# Fitting an antibody Fv to a DUF2279 domain-containing protein

The binder covered a surface of short helices and loops on a DUF2279 domain-containing protein from Bacteroidota. This patch mixes acidic and basic side chains with glycines, prolines and a tryptophan. All structures and binding changes described here are computational predictions, not experimental observations.

Target sequence: MKLFAATLLFFSLTIQAQERSSDNKKWRLTKNKVWTGGLVFLAGSAKGFNETLQFNYRIFEKTFPGANDQWFDPKKSWRNKYEGGLPDNGPKFFLSTSVLVMFTDQYHLNNFLQRSALISALVIKIGEGKKPFKHYLLDLVYYTACYQAGFSALYYPFTSRNYK

Starting Fv: VH: EVQLQESGAELMKPGASVKISCKATGYIFTLFLTEWIKQRPGHSLEWIGEIFAKNGETYYNEKVKGKVTFTADASSNTAYMQLSSLTSEDSAVYYCAREAYYLDYWGQGTTLTVSS VL: DIELTQSPATLSVTPGDSVSLSCRASQSIFNTLHWYQQKSHESPRLLIKYAKTLESGIPSRFSGSGSGTDFTLSINSVETEDFGVYFCQQSYSSPLTFGGGTKLDIK

Predicted starting complex, target first:
């Protein structure tokens, strides 16, 4: 009787301490969440713009008729990384087919921006340390919304459904 | 040795349809756009449109909308242009060309004659 | 659409003369202008890419100049094989467009 009651009291106090720790830490929009949310939005925007260039280029071109197809149209711009636009001639400039490919066209620049933004956001989040599992779930919802907002801003205005 | 070989000359009646082929050799067909160009006798070159054989994506000049259909067969390295509802205005030489920022290789041309 | 205006429409010269052909764009296309030669009963042949760069195998008597809206093809000491029609073409944006052509005739 006495040992069983002491054990139940110990588990109860342990559960209360754990619950109090969780209840005293609320999810909020911190300075780091603003910055990482902005980075995730940028990544979503870069992806949305690349989808527009890849699948809705003709609508993009009608919206921005001064845009240079050699830079913006992925069907043509992939050749910019090669001397004379021909793969057999080799790279146009040092590392233009590898680590410096982001300087050859908009498509690869957007890929670089997306990756850099996501990596930067991840580094900042790792630096924040451990959180309650509920806060990781709330972060997931927050960052999904940021990414989707960025994607939607540069993708859906150029779909045939939304273009006038 | 890059080469574009077009199908032979065509004599057609008004209202018919015709399909012109362009066989590519000496390069990776799916990495380049194939352009189609019209030239009426005594006239300049007129861009008809293009096809990207990798995914079949097409883009047509608004002036030929509804007249022309492009297809491509990546396994045979061949692009096709179909002209429908032929009229005498469709009588021309039709070129295919490889697009590499400029049109560096051209087919020999396919002469289409539409007569009543 | 980007219009290309070529002038003159016809140019009559004697072999050995030097000539200049003009192409004007309706907006700036930077250097994305290309020159083609078409001889009678032949396909066009690329001469000059990016306004100034000779295509491989083209004689050095051909040269190109210009940027933005005004472009020039020059032929130094015209040879009998040079007679034909010359077209400019822009690759800045679709639709791709060609000039009206300049016919180079023997005088």

Binder residues are marked HC (heavy chain) or LC (light chain), and unmarked residues belong to the target. Numbering is sequential along each chain. Each round made one change to the running best, initially the starting Fv.

## 1. LC S93->H

Predicted binding improved with LC S93->H in CDR-L3. Serine had only grazed the target, whereas histidine hydrogen-bonded to the backbone of E61, P65 and A67 and lay against E61 and P65. Its longer reach and polar ring probably suited this exposed backbone. The change entered the running best.

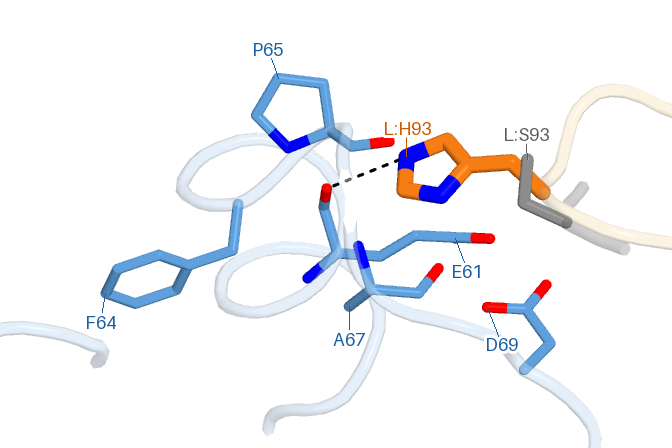
LC S93->H near target E61, P65 and A67, with the old side chain gray, the new one orange and target residues blue. Throughout, dashed lines are the polar contacts of just the one model drawn; the discussion ignores those that don't recur across predictions.

## 2. LC Y50->L

LC Y50->L, in CDR-L2, left predicted binding essentially unchanged. Tyrosine had rested against Q70 and hydrogen-bonded to it, while leucine made no lasting contact. Elsewhere, HC Y102 gained a hydrogen bond to the G84 backbone. The tyrosine's contacts seemed dispensable, but the running best stayed as it was.

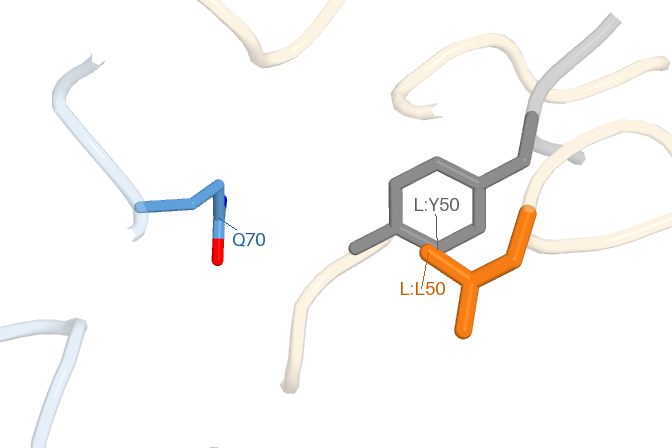
LC Y50->L beside target Q70.

## 3. LC Q27->F

With LC Q27->F in CDR-L1, predicted binding stayed about the same. Glutamine's hydrogen bond to the P65 backbone gave way to a ring lying against G66. Either the two contacts were of similar worth or neither mattered much. Glutamine was retained.

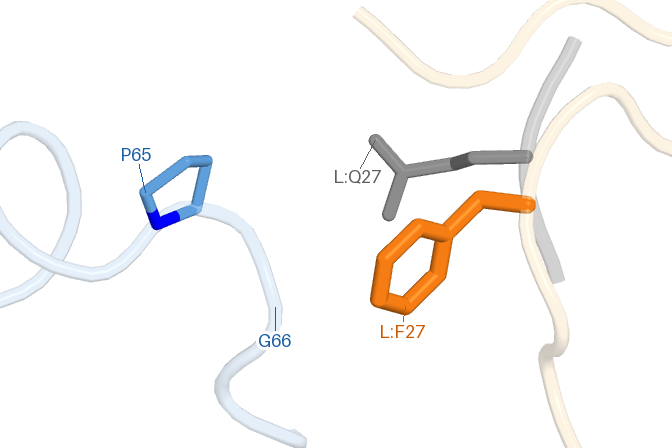
LC Q27->F beside target P65 and G66.

## 4. LC S91->H

The CDR-L3 change LC S91->H made little difference to predicted binding. Serine had no stable contact, and histidine added a hydrogen bond to K76, but HC F32 lost its packing against R79. The gain and loss may have cancelled, and the change was not kept.

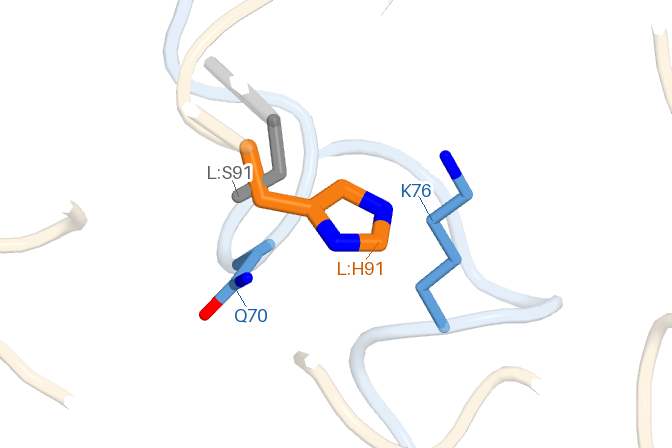
LC S91->H near target Q70 and K76.

## 5. LC H93->V

LC H93->V reduced predicted binding. Histidine had engaged the backbone of E61, P65 and A67, which valine's short, nonpolar side chain cannot do through hydrogen bonds. That is a plausible cause, but the variant could not be placed reliably on the target, so its contacts were unknown. Histidine stayed.

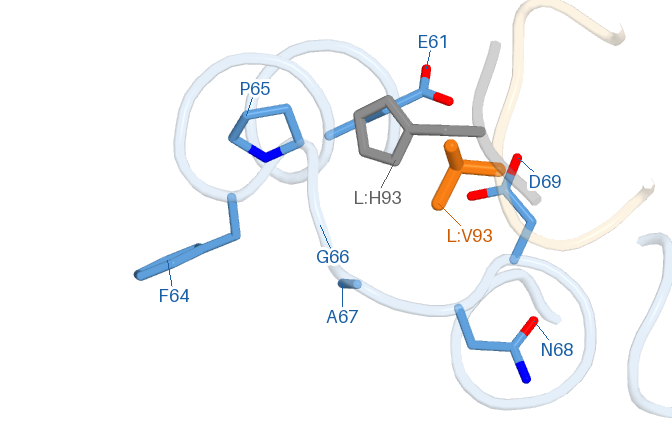
LC H93->V beside target E61 and the stretch from F64 to D69.

## 6. HC E57->D

Predicted binding was about level after HC E57->D in CDR-H2. Glutamate had lain along K75 and formed a salt bridge with it. Aspartate, one carbon shorter, hardly reached the lysine. The close pairing apparently added little, although the retained negative charge may still have helped. The running best kept glutamate.

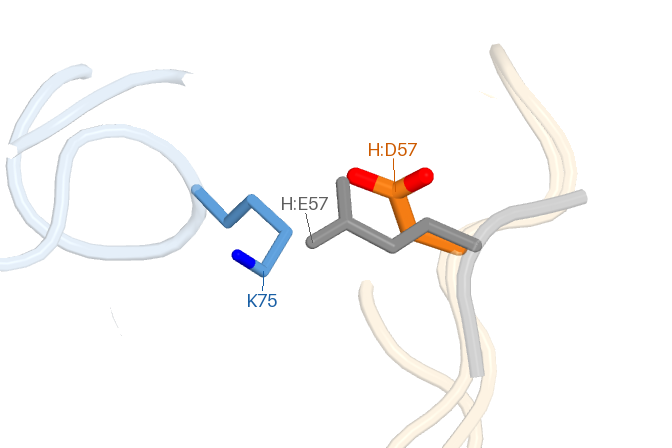
HC E57->D beside target K75.

## 7. HC L31->W

HC L31->W, in CDR-H1, greatly improved predicted binding. Leucine had packed against W78, with its backbone hydrogen-bonded to R79. Tryptophan lacked that bond but spanned both W78 and P87. Aromatic rings pair well with tryptophan and proline, so covering more nonpolar surface was the likely benefit. This design became the running best.

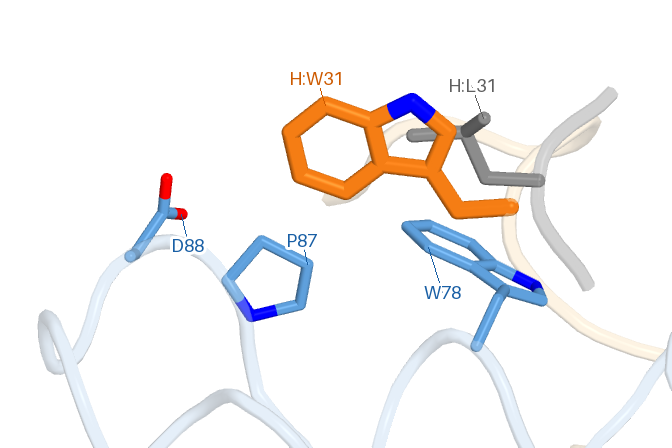
HC L31->W near target W78, P87 and D88.

## 8. LC Y50->N

LC Y50->N had no appreciable effect on predicted binding. The hydrogen bond to Q70 disappeared, asparagine found no steady partner, and several contacts shifted elsewhere. Both a nonpolar and a polar replacement had now been tolerated, suggesting that this position contributed little. Tyrosine remained.

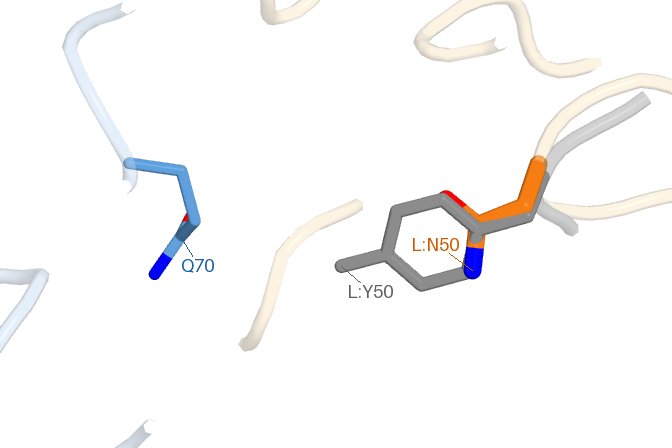
LC Y50->N beside target Q70.

## 9. LC Y92->P

Predicted binding was sharply reduced by LC Y92->P in CDR-L3. Tyrosine had covered G66, A67 and N68 and hydrogen-bonded to the G66 backbone. Proline kept only the N68 packing and a backbone-to-backbone bond with D69, while neighbouring LC H93 stopped packing against E61. Lost coverage probably mattered, and proline's rigidity may also have strained the CDR. The change was discarded.

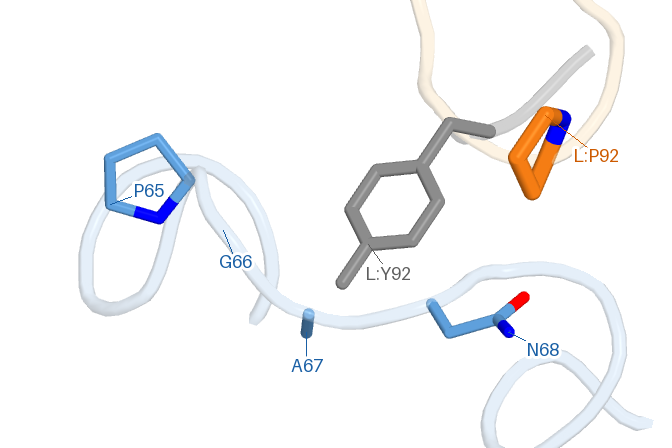
LC Y92->P beside target P65, G66, A67 and N68.

## 10. HC F52->L

HC F52->L, in CDR-H2, brought a large reduction in predicted binding. Phenylalanine had packed against K75, which leucine merely brushed, and HC Y101 lost its contacts with K76. An aromatic face can support a lysine's carbon chain and attract its charge, so hydrophobicity alone was probably insufficient. Phenylalanine was retained.

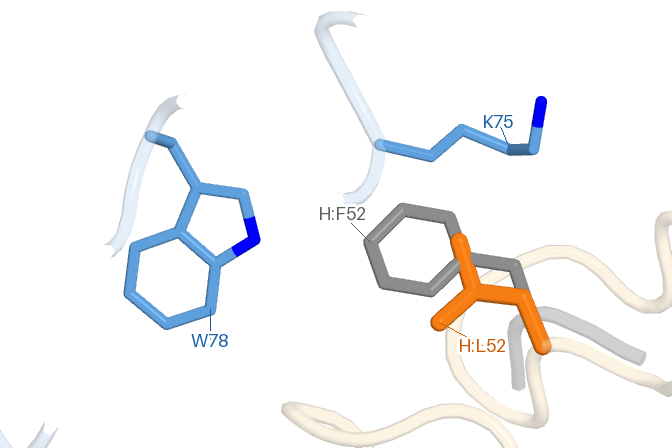
HC F52->L near target K75 and W78.

## 11. LC T32->Q

The CDR-L1 change LC T32->Q improved predicted binding and was carried forward. Threonine had scarcely touched N68, whereas glutamine's longer amide side chain hydrogen-bonded to N68 and Q70. LC H93 and LC S94 also gained hydrogen bonds to E61. Amides make natural partners for one another, but this round alone could not show what produced the gain.

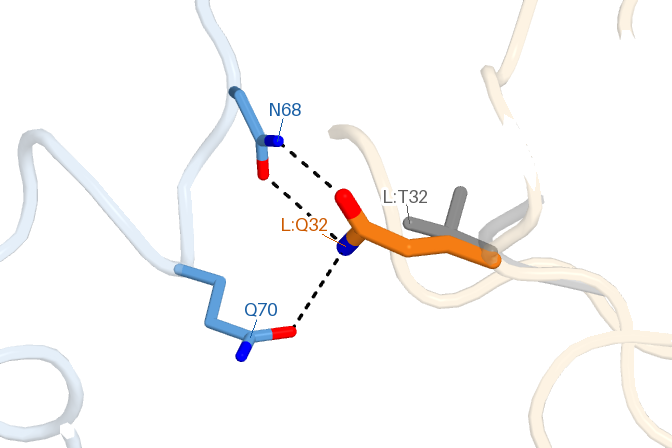
LC T32->Q beside target N68 and Q70.

## 12. LC Q32->S

After LC Q32->S, predicted binding was practically unchanged. Serine lost both hydrogen bonds and only skimmed N68, much as threonine had. The contacts therefore did not explain glutamine's advantage over threonine. Perhaps threonine's branched shape had fitted poorly. Glutamine stayed in the running best.

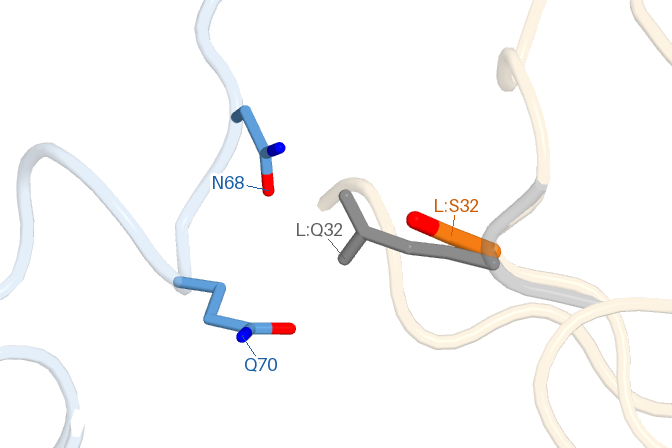
LC Q32->S beside target N68 and Q70.

## 13. HC E50->K

HC E50->K, in CDR-H2, strongly reduced predicted binding. Glutamate had formed a salt bridge with R58, despite lying near the like-charged D73. Lysine held no consistent contact, and the salt bridge from HC E99 to R79 also vanished. A positive charge was probably unwelcome near R58 and K76. The change was dropped.

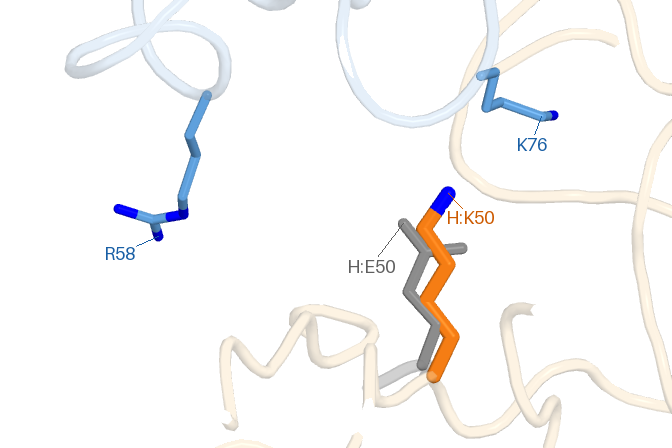
HC E50->K near target R58 and K76.

## 14. HC E50->W

With HC E50->W, predicted binding was greatly reduced. Tryptophan packed against K75 but gave up the R58 salt bridge, and LC Q27 and LC H93 each lost a hydrogen bond to target backbone. Since positive and neutral replacements both fared badly, losing the acid was the simplest explanation, though bulk may have contributed. Glutamate remained.

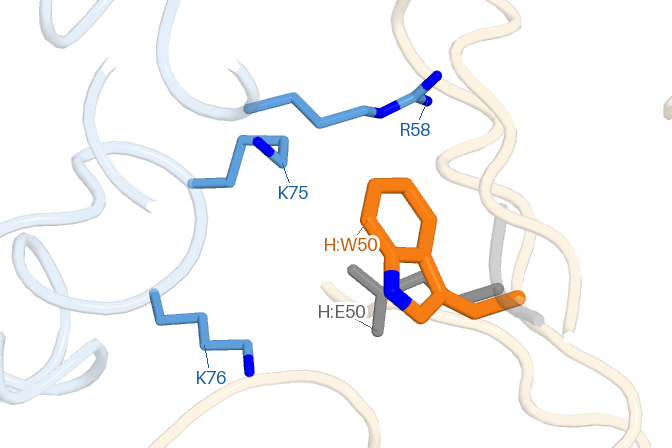
HC E50->W near target R58, K75 and K76.

## 15. HC Y101->D

A steep reduction in predicted binding followed HC Y101->D in CDR-H3. Tyrosine had packed against Q70, K76, R79 and G85, hydrogen-bonding to the K76 backbone and to both the backbone and side chain of N80. Aspartate kept only the Q70 contact. Even near basic residues, a small acid apparently could not replace a ring that filled the site. Tyrosine was kept.

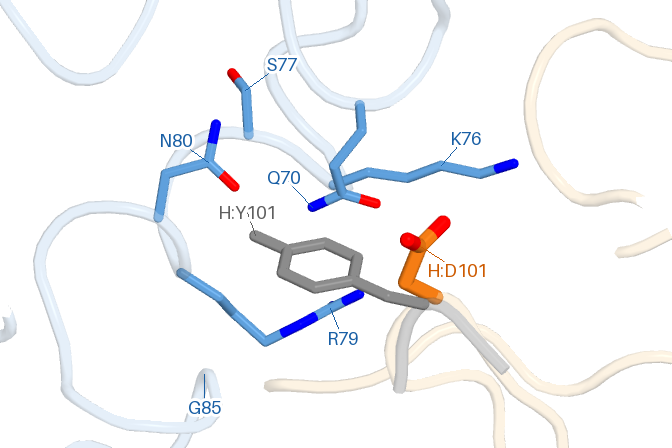
HC Y101->D among target Q70, K76, R79, N80 and G85.

## 16. HC E99->L

HC E99->L, in CDR-H3, reduced predicted binding. Glutamate had lain against K76 and formed a salt bridge with R79, while leucine made only glancing contact with either. HC Y101 also lost its hold on K76. This basic spot probably needed a countercharge, and the change was set aside.

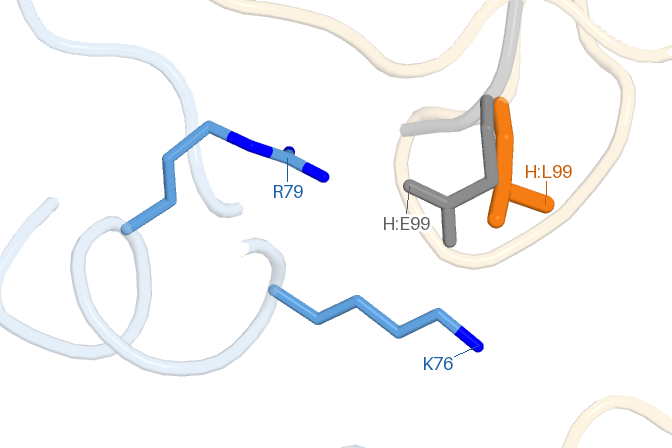
HC E99->L beside target K76 and R79.

## The overall best design

The best design came from round 11 and carried LC S93->H, HC L31->W and LC T32->Q. Its predicted binding was greatly improved over the start, and its interface was modelled with confidence.

Final Fv: VH: EVQLQESGAELMKPGASVKISCKATGYIFTWFLTEWIKQRPGHSLEWIGEIFAKNGETYYNEKVKGKVTFTADASSNTAYMQLSSLTSEDSAVYYCAREAYYLDYWGQGTTLTVSS VL: DIELTQSPATLSVTPGDSVSLSCRASQSIFNQLHWYQQKSHESPRLLIKYAKTLESGIPSRFSGSGSGTDFTLSINSVETEDFGVYFCQQSYHSPLTFGGGTKLDIK

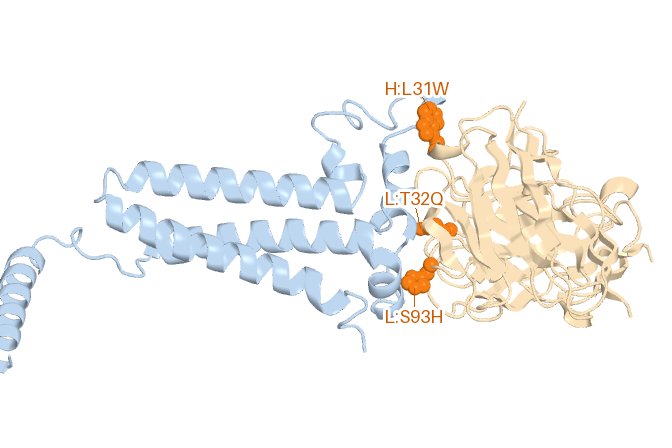
The whole final complex, with the target pale blue, the binder pale orange and side chains that differ from the start as orange spheres.

## What this target wants from a binder

The predictions favored aromatic side chains at four positions: HC W31 across W78 and P87, HC F52 against K75, HC Y101 among Q70, K76, R79 and N80, and LC Y92 along G66 to N68. They also favored acids at HC 50 and HC 99, facing R58 and R79, and histidine at LC 93, where it reached target backbone.

At LC 32, glutamine was preferred to threonine, though serine did about as well as glutamine. LC 27, LC 50, LC 91 and HC 57 tolerated the replacements tried, so a hydrogen bond or salt bridge was not automatically valuable. The predictions argued against shrinking the four aromatics, removing either key acid, or placing proline at LC 92 or valine at LC 93.